Biochemist: The target is a DNA alkylation repair protein from a Thermoprotei archaeon: MGIALRVIVNLARQNRREVFQLLKEWTSSNNKWVRRRAMASIATYIRAKPDDAEYCLKIVENLMEEEDKNVRKAVAWALREISKRDPEAVYNFLIKYASSQNRNTKWIVRSDSRKLPKNLKIKT

The starting nanobody, numbered sequentially along its chain, is: QVQLQESGGGLVQAGGSLRLSCAASGSTVSLYVMTWYRQAPGKQREWVATMTADGVLYYASSVEGRFTLSRDNAKNTVYLQMNSLKPEDTAVYYCNLWQDKVDYWGQGTQVTVSS

The two are predicted to dock like this:
Amino acid sequence: MGIALRVIVNLARQNRREVFQLLKEWTSSNNKWVRRRAMASIATYIRAKPDDAEYCLKIVENLMEEEDKNVRKAVAWALREISKRDPEAVYNFLIKYASSQNRNTKWIVRSDSRKLPKNLKIKT
Amino acid sequence: QVQLQESGGGLVQAGGSLRLSCAASGSTVSLYVMTWYRQAPGKQREWVATMTADGVLYYASSVEGRFTLSRDNAKNTVYLQMNSLKPEDTAVYYCNLWQDKVDYWGQGTQVTVSS
Repeated sequence: MGIALRVIVNLARQNRREVFQLLKEWTSSNNKWVRRRAMASIATYIRAKPDDAEYCLKIVENLMEEEDKNVRKAVAWALREISKRDPEAVYNFLIKYASSQNRNTKWIVRSDSRKLPKNLKIKT
Repeated sequence: QVQLQESGGGLVQAGGSLRLSCAASGSTVSLYVMTWYRQAPGKQREWVATMTADGVLYYASSVEGRFTLSRDNAKNTVYLQMNSLKPEDTAVYYCNLWQDKVDYWGQGTQVTVSS
């Protein structure tokens, strides 16, 4: 059963804790399209709730080693949408991964660091 | 179990200095990411500064140039030297250790900067 992104986002605005627990469970799905939907939901939610960057990043962190290329691109997309509203929250998040040896993590960090303001450089 | 203890907070006049300490047990500060956050009453917790495991230093724009991170590996302690303090720096300061994707937090130390 597919649920429209706008429905998930509206439910999260009213029942943030419960819906974010569901999104967290989606990041553990064996189905890559469910994992991707979690990131799409975050990317859409942050536009409506720009002050909730930290809640969103708690969900995104589960996919920082994502091996599927399409899901990994959705991780980068979600991070970019969060950074448009709260670039320092994303900067603090990404610098935790600056020394990672995981190639998928490195790709995400490099991809999103290019979208940060120039004064927020990550030294890798 | 990992435990963090902050100290060094207090009351200081604007323009003054304080050095905060974060002593760790059950973990090694030089192996993981160490971060300072602060939280003023009625506000969201705010990132202040981060030291990566390789010793690279990052600062929030509001404190860059005034605050300096350092560590003493022999004492397993990270320091935050806070200079040119402003009333806006008034907050509870928290030390964080990020180990194997788990955050560990201290109890915090109060910093109050009077005008």

How does it sit?

Structural biologist: All structures and binding effects here are computed, not measured. The binder's Tyr37, Trp47 and Thr50 hydrogen-bond to target Asn92, while its Trp47 and Tyr58 rest against target Tyr91 and Ile95 on the same helix. In CDR3, Lys101 and Asp103 form salt bridges with target Glu65 and Lys58, respectively.

Biochemist: Take Y58S+W98R+K101N. In CDR2, Tyr58 also hydrogen-bonds to the backbone of target Lys123. In CDR3, Trp98 lies against target Lys96 and Tyr97, and Lys101 has its salt bridge.

Structural biologist: The predicted effect is strongly negative, with no reliable pose. Losing aromatic surface and a charge pair together is probably too costly.

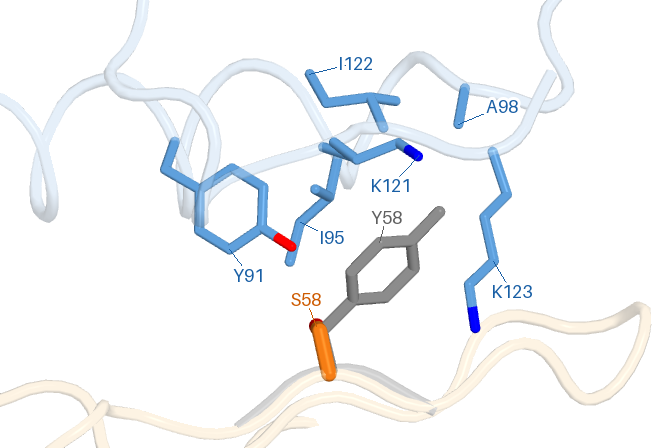
Y58S overlaid on the starting pose near target Tyr91, Ile95 and Lys123, with the old side chain gray, the new one orange and target residues blue. Only one of the repeated predictions is pictured each time, with dashes for its possible hydrogen bonds; the description keeps to bonds found in a majority of the models.

Biochemist: And T35V+T52S+D54K? Thr35 in CDR1 grazes target Asn92. In CDR2, Thr52 brushes target Ile95 and Asp54 hydrogen-bonds to target Ser99.

Structural biologist: This is expected to hurt badly, and the placement becomes uncertain. Reversing a charge near the target's lysines may contribute.

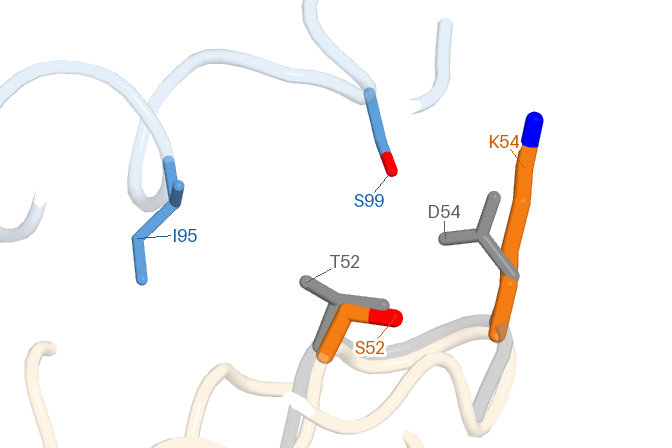
D54K and T52S overlaid on the starting pose, with target Ile95 and Ser99.

Biochemist: D54A+Y58F+D103S alters the binder's partners for target Ser99, Lys123 and Lys58.

Structural biologist: The predicted effect is very negative, leaving no dependable pose. Phenylalanine keeps the ring but lacks the hydroxyl, so all these polar links may be lost.

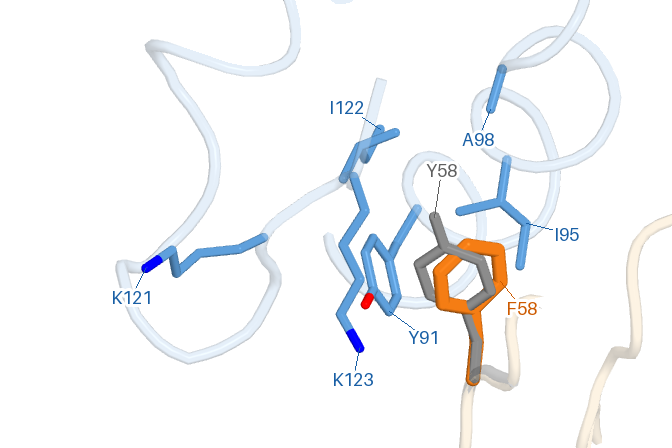
Y58F overlaid on the starting pose beside target Tyr91, Ile95 and Lys123.

Biochemist: What about L57V+Y58F+D103G? It keeps Asp54, again changes the partners of target Lys123 and Lys58, and replaces CDR2's Leu57, which has no stable contact.

Structural biologist: It too should hurt greatly, with no convincing pose. Keeping Asp54 is not enough, but the tyrosine hydroxyl and the salt bridge again go together, so their costs cannot be separated.

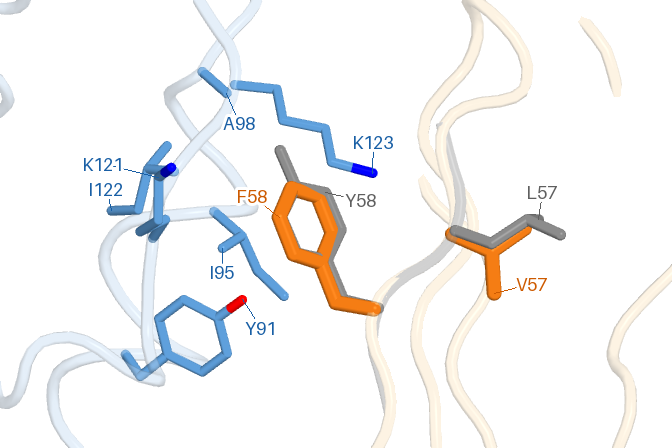
Y58F and L57V overlaid on the starting pose near target Tyr91, Ile95 and Lys123.

Biochemist: D54R+Y58D+W98V changes the residue bonded to target Ser99 and the rings against target Ile95 and Lys96.

Structural biologist: A large negative effect is predicted, and the binder finds no clear position. Aspartate is probably a poor cover for the target's nonpolar patch, and valine has far less reach than tryptophan.

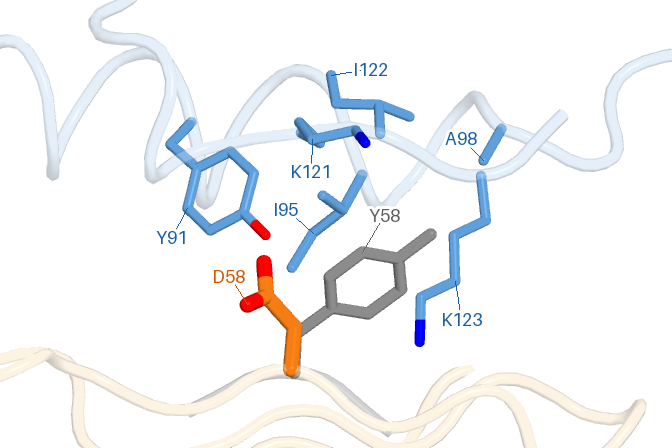
Y58D overlaid on the starting pose, facing target Tyr91 and Ile95.

Biochemist: How about T52N+V56I+V102I? In CDR2, Thr52 and Val56 only skim target Ile95 and Lys123. Val102 in CDR3 has no lasting contact.

Structural biologist: The predicted effect is positive, making this the current lead. Asn52 lies against target Ile95 and hydrogen-bonds to its backbone, Ile56 rests on target Lys123, and Ile102 stays unengaged. Slightly longer side chains seem to close gaps, though no mutation is isolated.

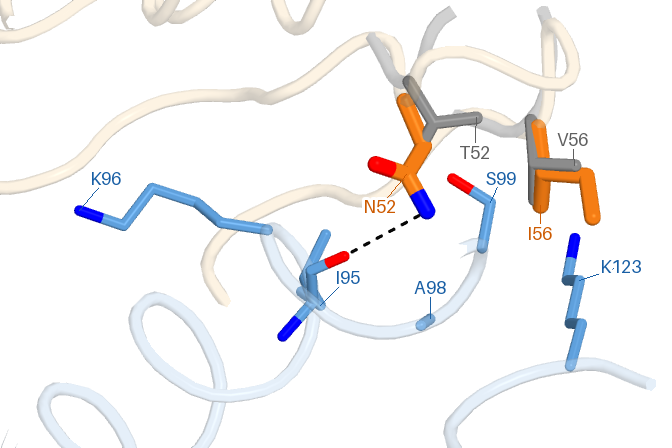
T52N and V56I beside target Ile95 and Lys123.

Biochemist: On that lead, consider M34V+Q99R+D100N. Neither Met34 in CDR1 nor Gln99 and Asp100 in CDR3 holds a steady target contact.

Structural biologist: These are expected to help, and they join the current lead. The new residues make no steady contacts either, but the binder's Trp98 now packs against and hydrogen-bonds to target Glu61, and its Gln44 settles against target Asp51. The benefit may be indirect, through loop shape or charge.

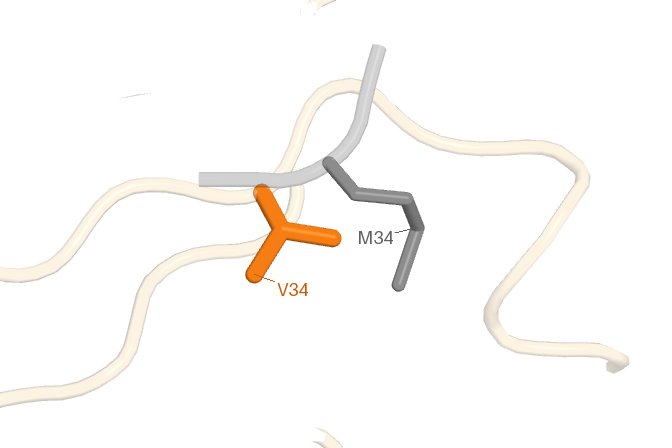
M34V, with no target residue near enough to draw.

Biochemist: I56P+Y58G+D103T? Ile56 and Tyr58 meet target Lys123, while Asp103 pairs with target Lys58 but lies near the like-charged target Glu61.

Structural biologist: That is expected to hurt severely, and no pose is trustworthy. Glycine removes the ring and proline may distort CDR2, probably outweighing any relief of repulsion.

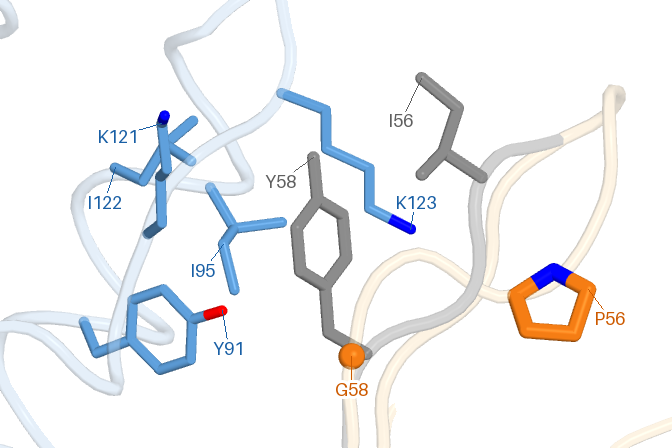
Y58G and I56P overlaid on the lead's pose near target Tyr91, Ile95 and Lys123.

Biochemist: In N52S+D54E+Y58I, Asn52 and Tyr58 both contact target Ile95, while Asp54 by now only grazes target Ser99.

Structural biologist: The prediction is sharply negative, without a settled pose. Serine may be too short for the backbone bond, and isoleucine offers neither ring nor hydroxyl.

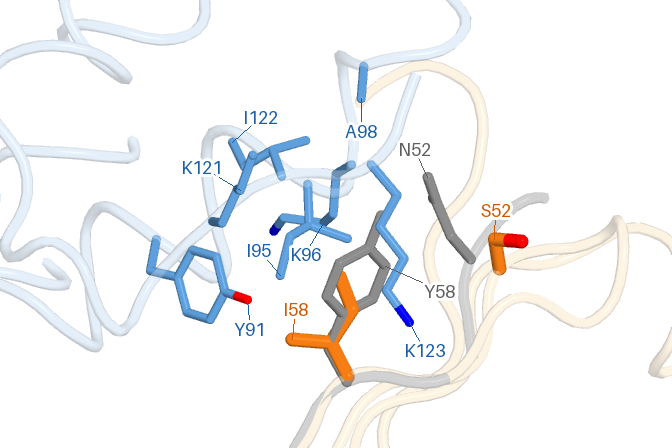
Y58I and N52S overlaid on the lead's pose around target Ile95.

Biochemist: T50H+N52W+Y58L changes those same neighbors of target Ile95, plus CDR2's Thr50, bonded to target Asn92.

Structural biologist: It should hurt considerably, and the pose is unresolved. Histidine and tryptophan may crowd the helix where smaller polar residues fit.

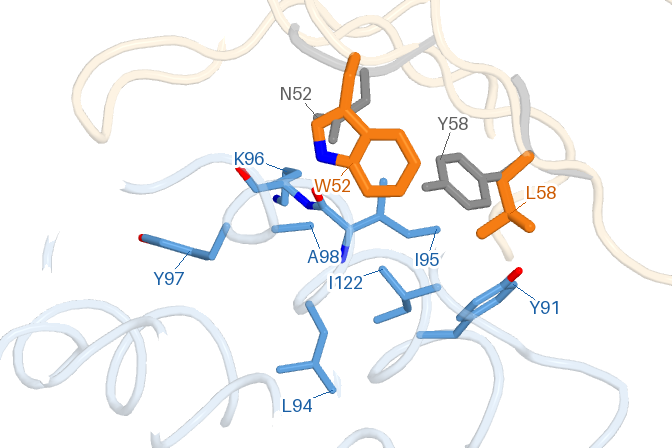
Y58L and N52W overlaid on the lead's pose near target Tyr91, Ile95 and Lys96.

Biochemist: What of V33W+I56E+Y58M? Val33 in CDR1 touches target Lys96, and the others flank target Lys123.

Structural biologist: The expected effect is heavily negative, with no credible pose. Glutamate could pair with lysine, but any such gain may be swamped by tryptophan's bulk or the missing tyrosine.

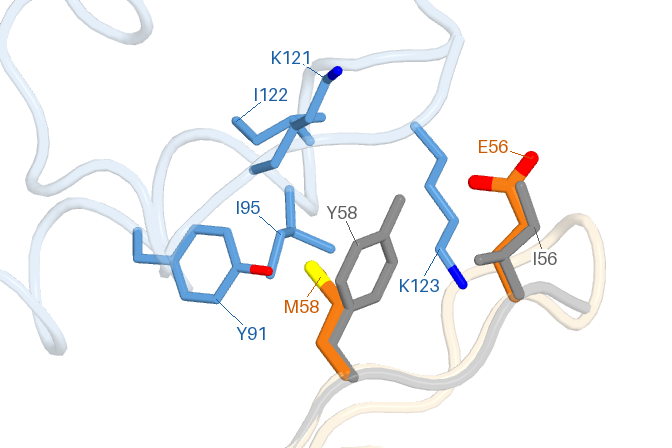
Y58M and I56E overlaid on the lead's pose beside target Tyr91, Ile95 and Lys123.

Biochemist: T35S+D54F+I56V changes light contacts with target Asn92 and Ser99, and the packing against target Lys123.

Structural biologist: This is predicted to hurt a great deal, although a pose remains. Phe54 rests on target Ser99, Val56 still reaches target Lys123, and Thr50 gains packing on target Ile95. However, Asn52 loses its hold on target Ile95, and Trp98 its packing on target Glu61. Perhaps the reshaped CDR2 shifts the binder.

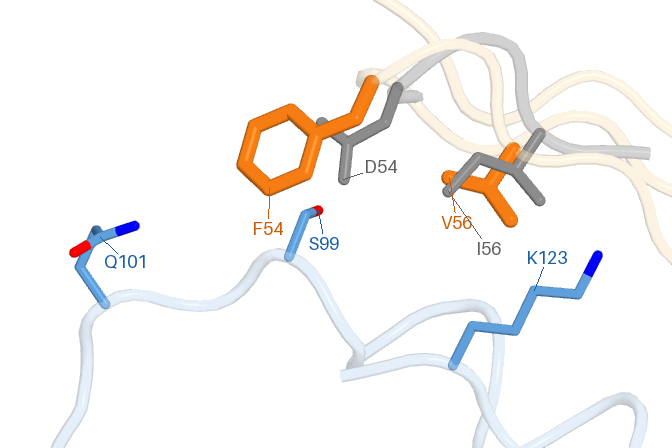
I56V and D54F with target Ser99 and Lys123.

Biochemist: And I56Y+Y58T+D103Y, at the residues meeting target Lys123, Ile95 and Lys58?

Structural biologist: Strongly negative in the predictions, with no firm placement. Tyrosines elsewhere apparently cannot make up for losing Tyr58 and the salt bridge.

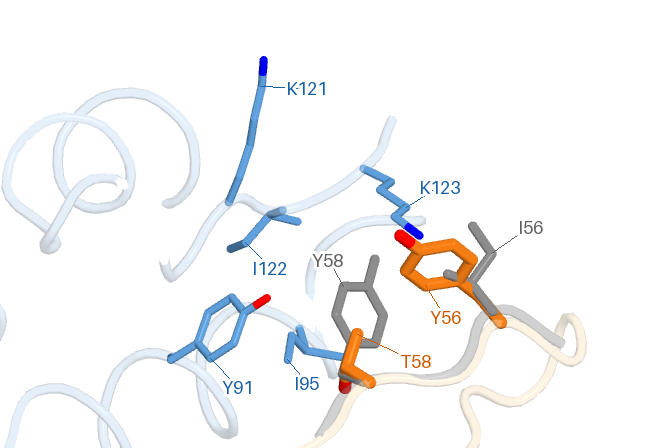
Y58T and I56Y overlaid on the lead's pose near target Tyr91, Ile95 and Lys123.

Biochemist: V33W+T50I+D54R replaces the residues beside target Lys96, Asn92 and Ser99.

Structural biologist: It is expected to hurt substantially, and the pose is doubtful even with Tyr58 intact. Isoleucine cannot supply threonine's hydrogen bond, and tryptophan may not fit.

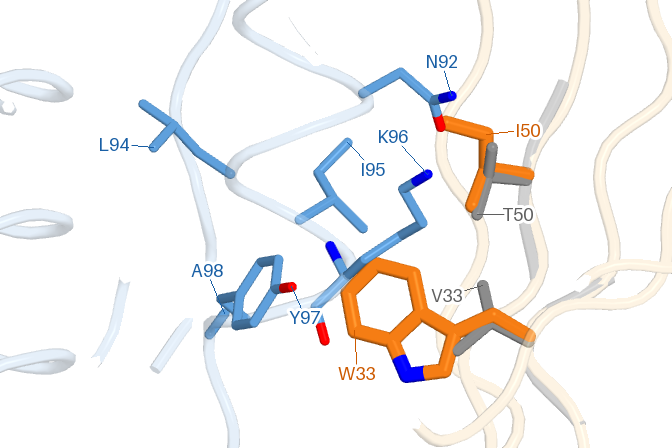
V33W and T50I overlaid on the lead's pose near target Asn92, Ile95 and Lys96.

Biochemist: How does N52I+I56V+R99E fare? Asn52 bonds to target Ile95, Ile56 touches target Lys123, and Arg99 has no regular partner.

Structural biologist: The predicted effect is deeply negative, with no reliable pose. Val56 is compatible with a pose in other designs, so the lost amide or the CDR3 charge reversal seems the likelier cause.

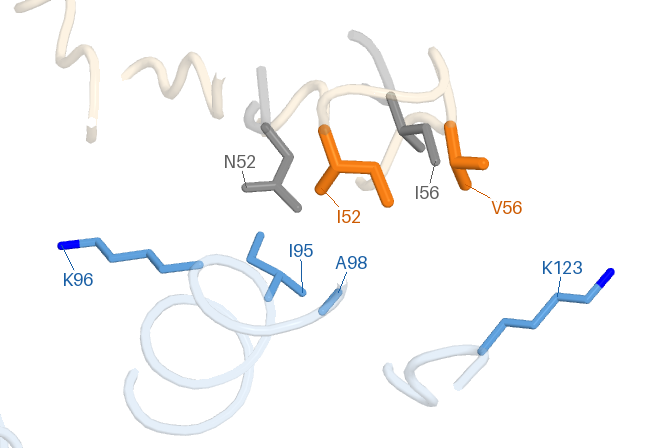
N52I and I56V near target Ile95 and Lys123.

Biochemist: Then D54N+I56Q+D103S, at the contacts with target Ser99, Lys123 and Lys58?

Structural biologist: It should hurt markedly, though the binder still docks. Asn54 and Gln56 keep similar contacts, but Ser103 makes none. Thr50 trades its bond to target Asn92 for packing on target Ile95, while Gln44 and Trp47 lose packing on target Asp51 and Glu88. Losing the salt bridge may loosen the wider interface.

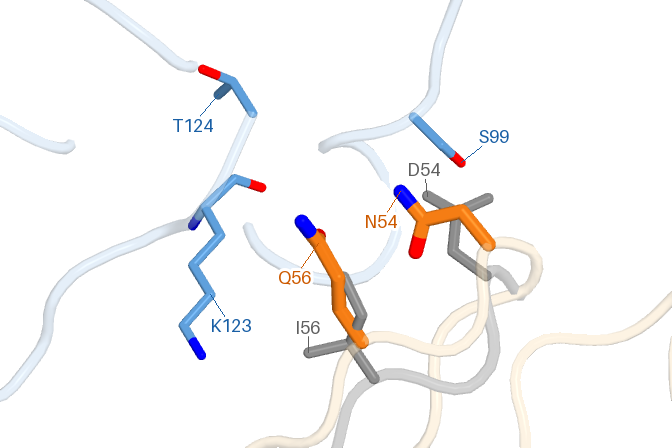
I56Q and D54N near target Ser99 and Lys123.

Biochemist: Consider T50E+Y58V+K101Y. Thr50 bonds to target Asn92 and Tyr58 covers target Tyr91 and Ile95. Lys101 pairs with target Glu65, lies against target Glu61 and bonds through its backbone to target Lys58.

Structural biologist: The predicted effect is large and negative, with no clear pose. Tyrosine lacks the positive charge suited to those glutamates, and the CDR2 mutations probably weaken the hold on the helix.

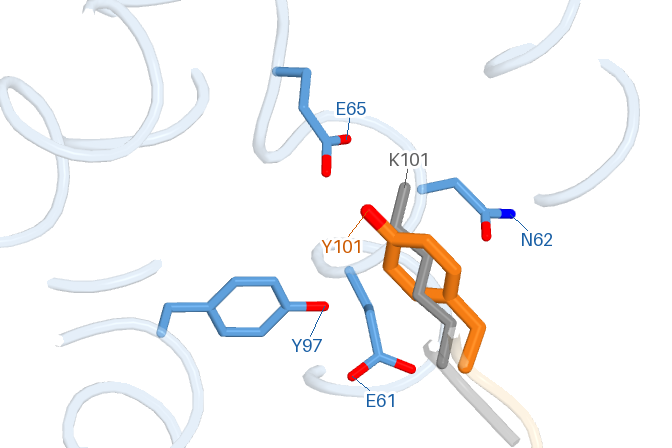
K101Y overlaid on the lead's pose near target Glu61 and Glu65.

Biochemist: Which design is best overall?

Structural biologist: The one carrying M34V+T52N+V56I+Q99R+D100N+V102I. It has a confidently modelled interface and is predicted to bind far better than the start: QVQLQESGGGLVQAGGSLRLSCAASGSTVSLYVVTWYRQAPGKQREWVATMNADGILYYASSVEGRFTLSRDNAKNTVYLQMNSLKPEDTAVYYCNLWRNKIDYWGQGTQVTVSS

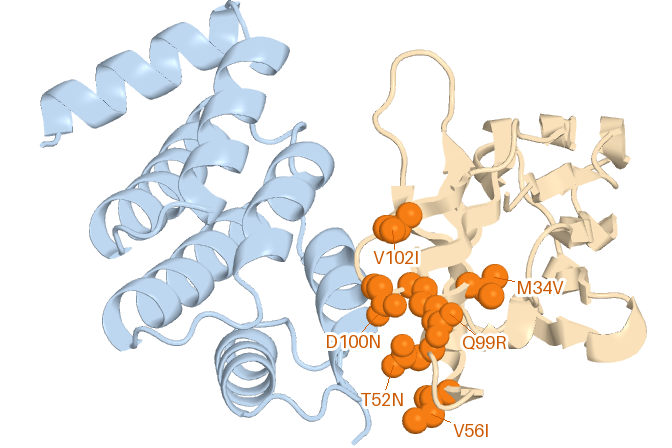
The final complex, with the target pale blue, the binder pale orange and side chains that differ from the start as orange spheres.

Biochemist: So what does this target want?

Structural biologist: The predictions favor aromatic Trp47 and Tyr58 around target Tyr91, and Trp98 against target Glu61, Lys96 and Tyr97. Target Asn92 suits hydrogen bonds from Tyr37, Trp47 and Thr50, with the binder's Gln44 and Ser61 bonding to target Asp51 and Glu88. CDR2 does best with a small amide at 52 for target Ile95 and a branched nonpolar residue at 56 for target Lys123. In CDR3, positive Lys101 and negative Asp103 complement target Glu65 and Lys58.

They disfavor variants that replace Tyr58, Thr50 or Asp54, put tryptophan at 33 or 52, or remove either salt bridge. Since the mutations always come in groups, each single-position preference remains an inference.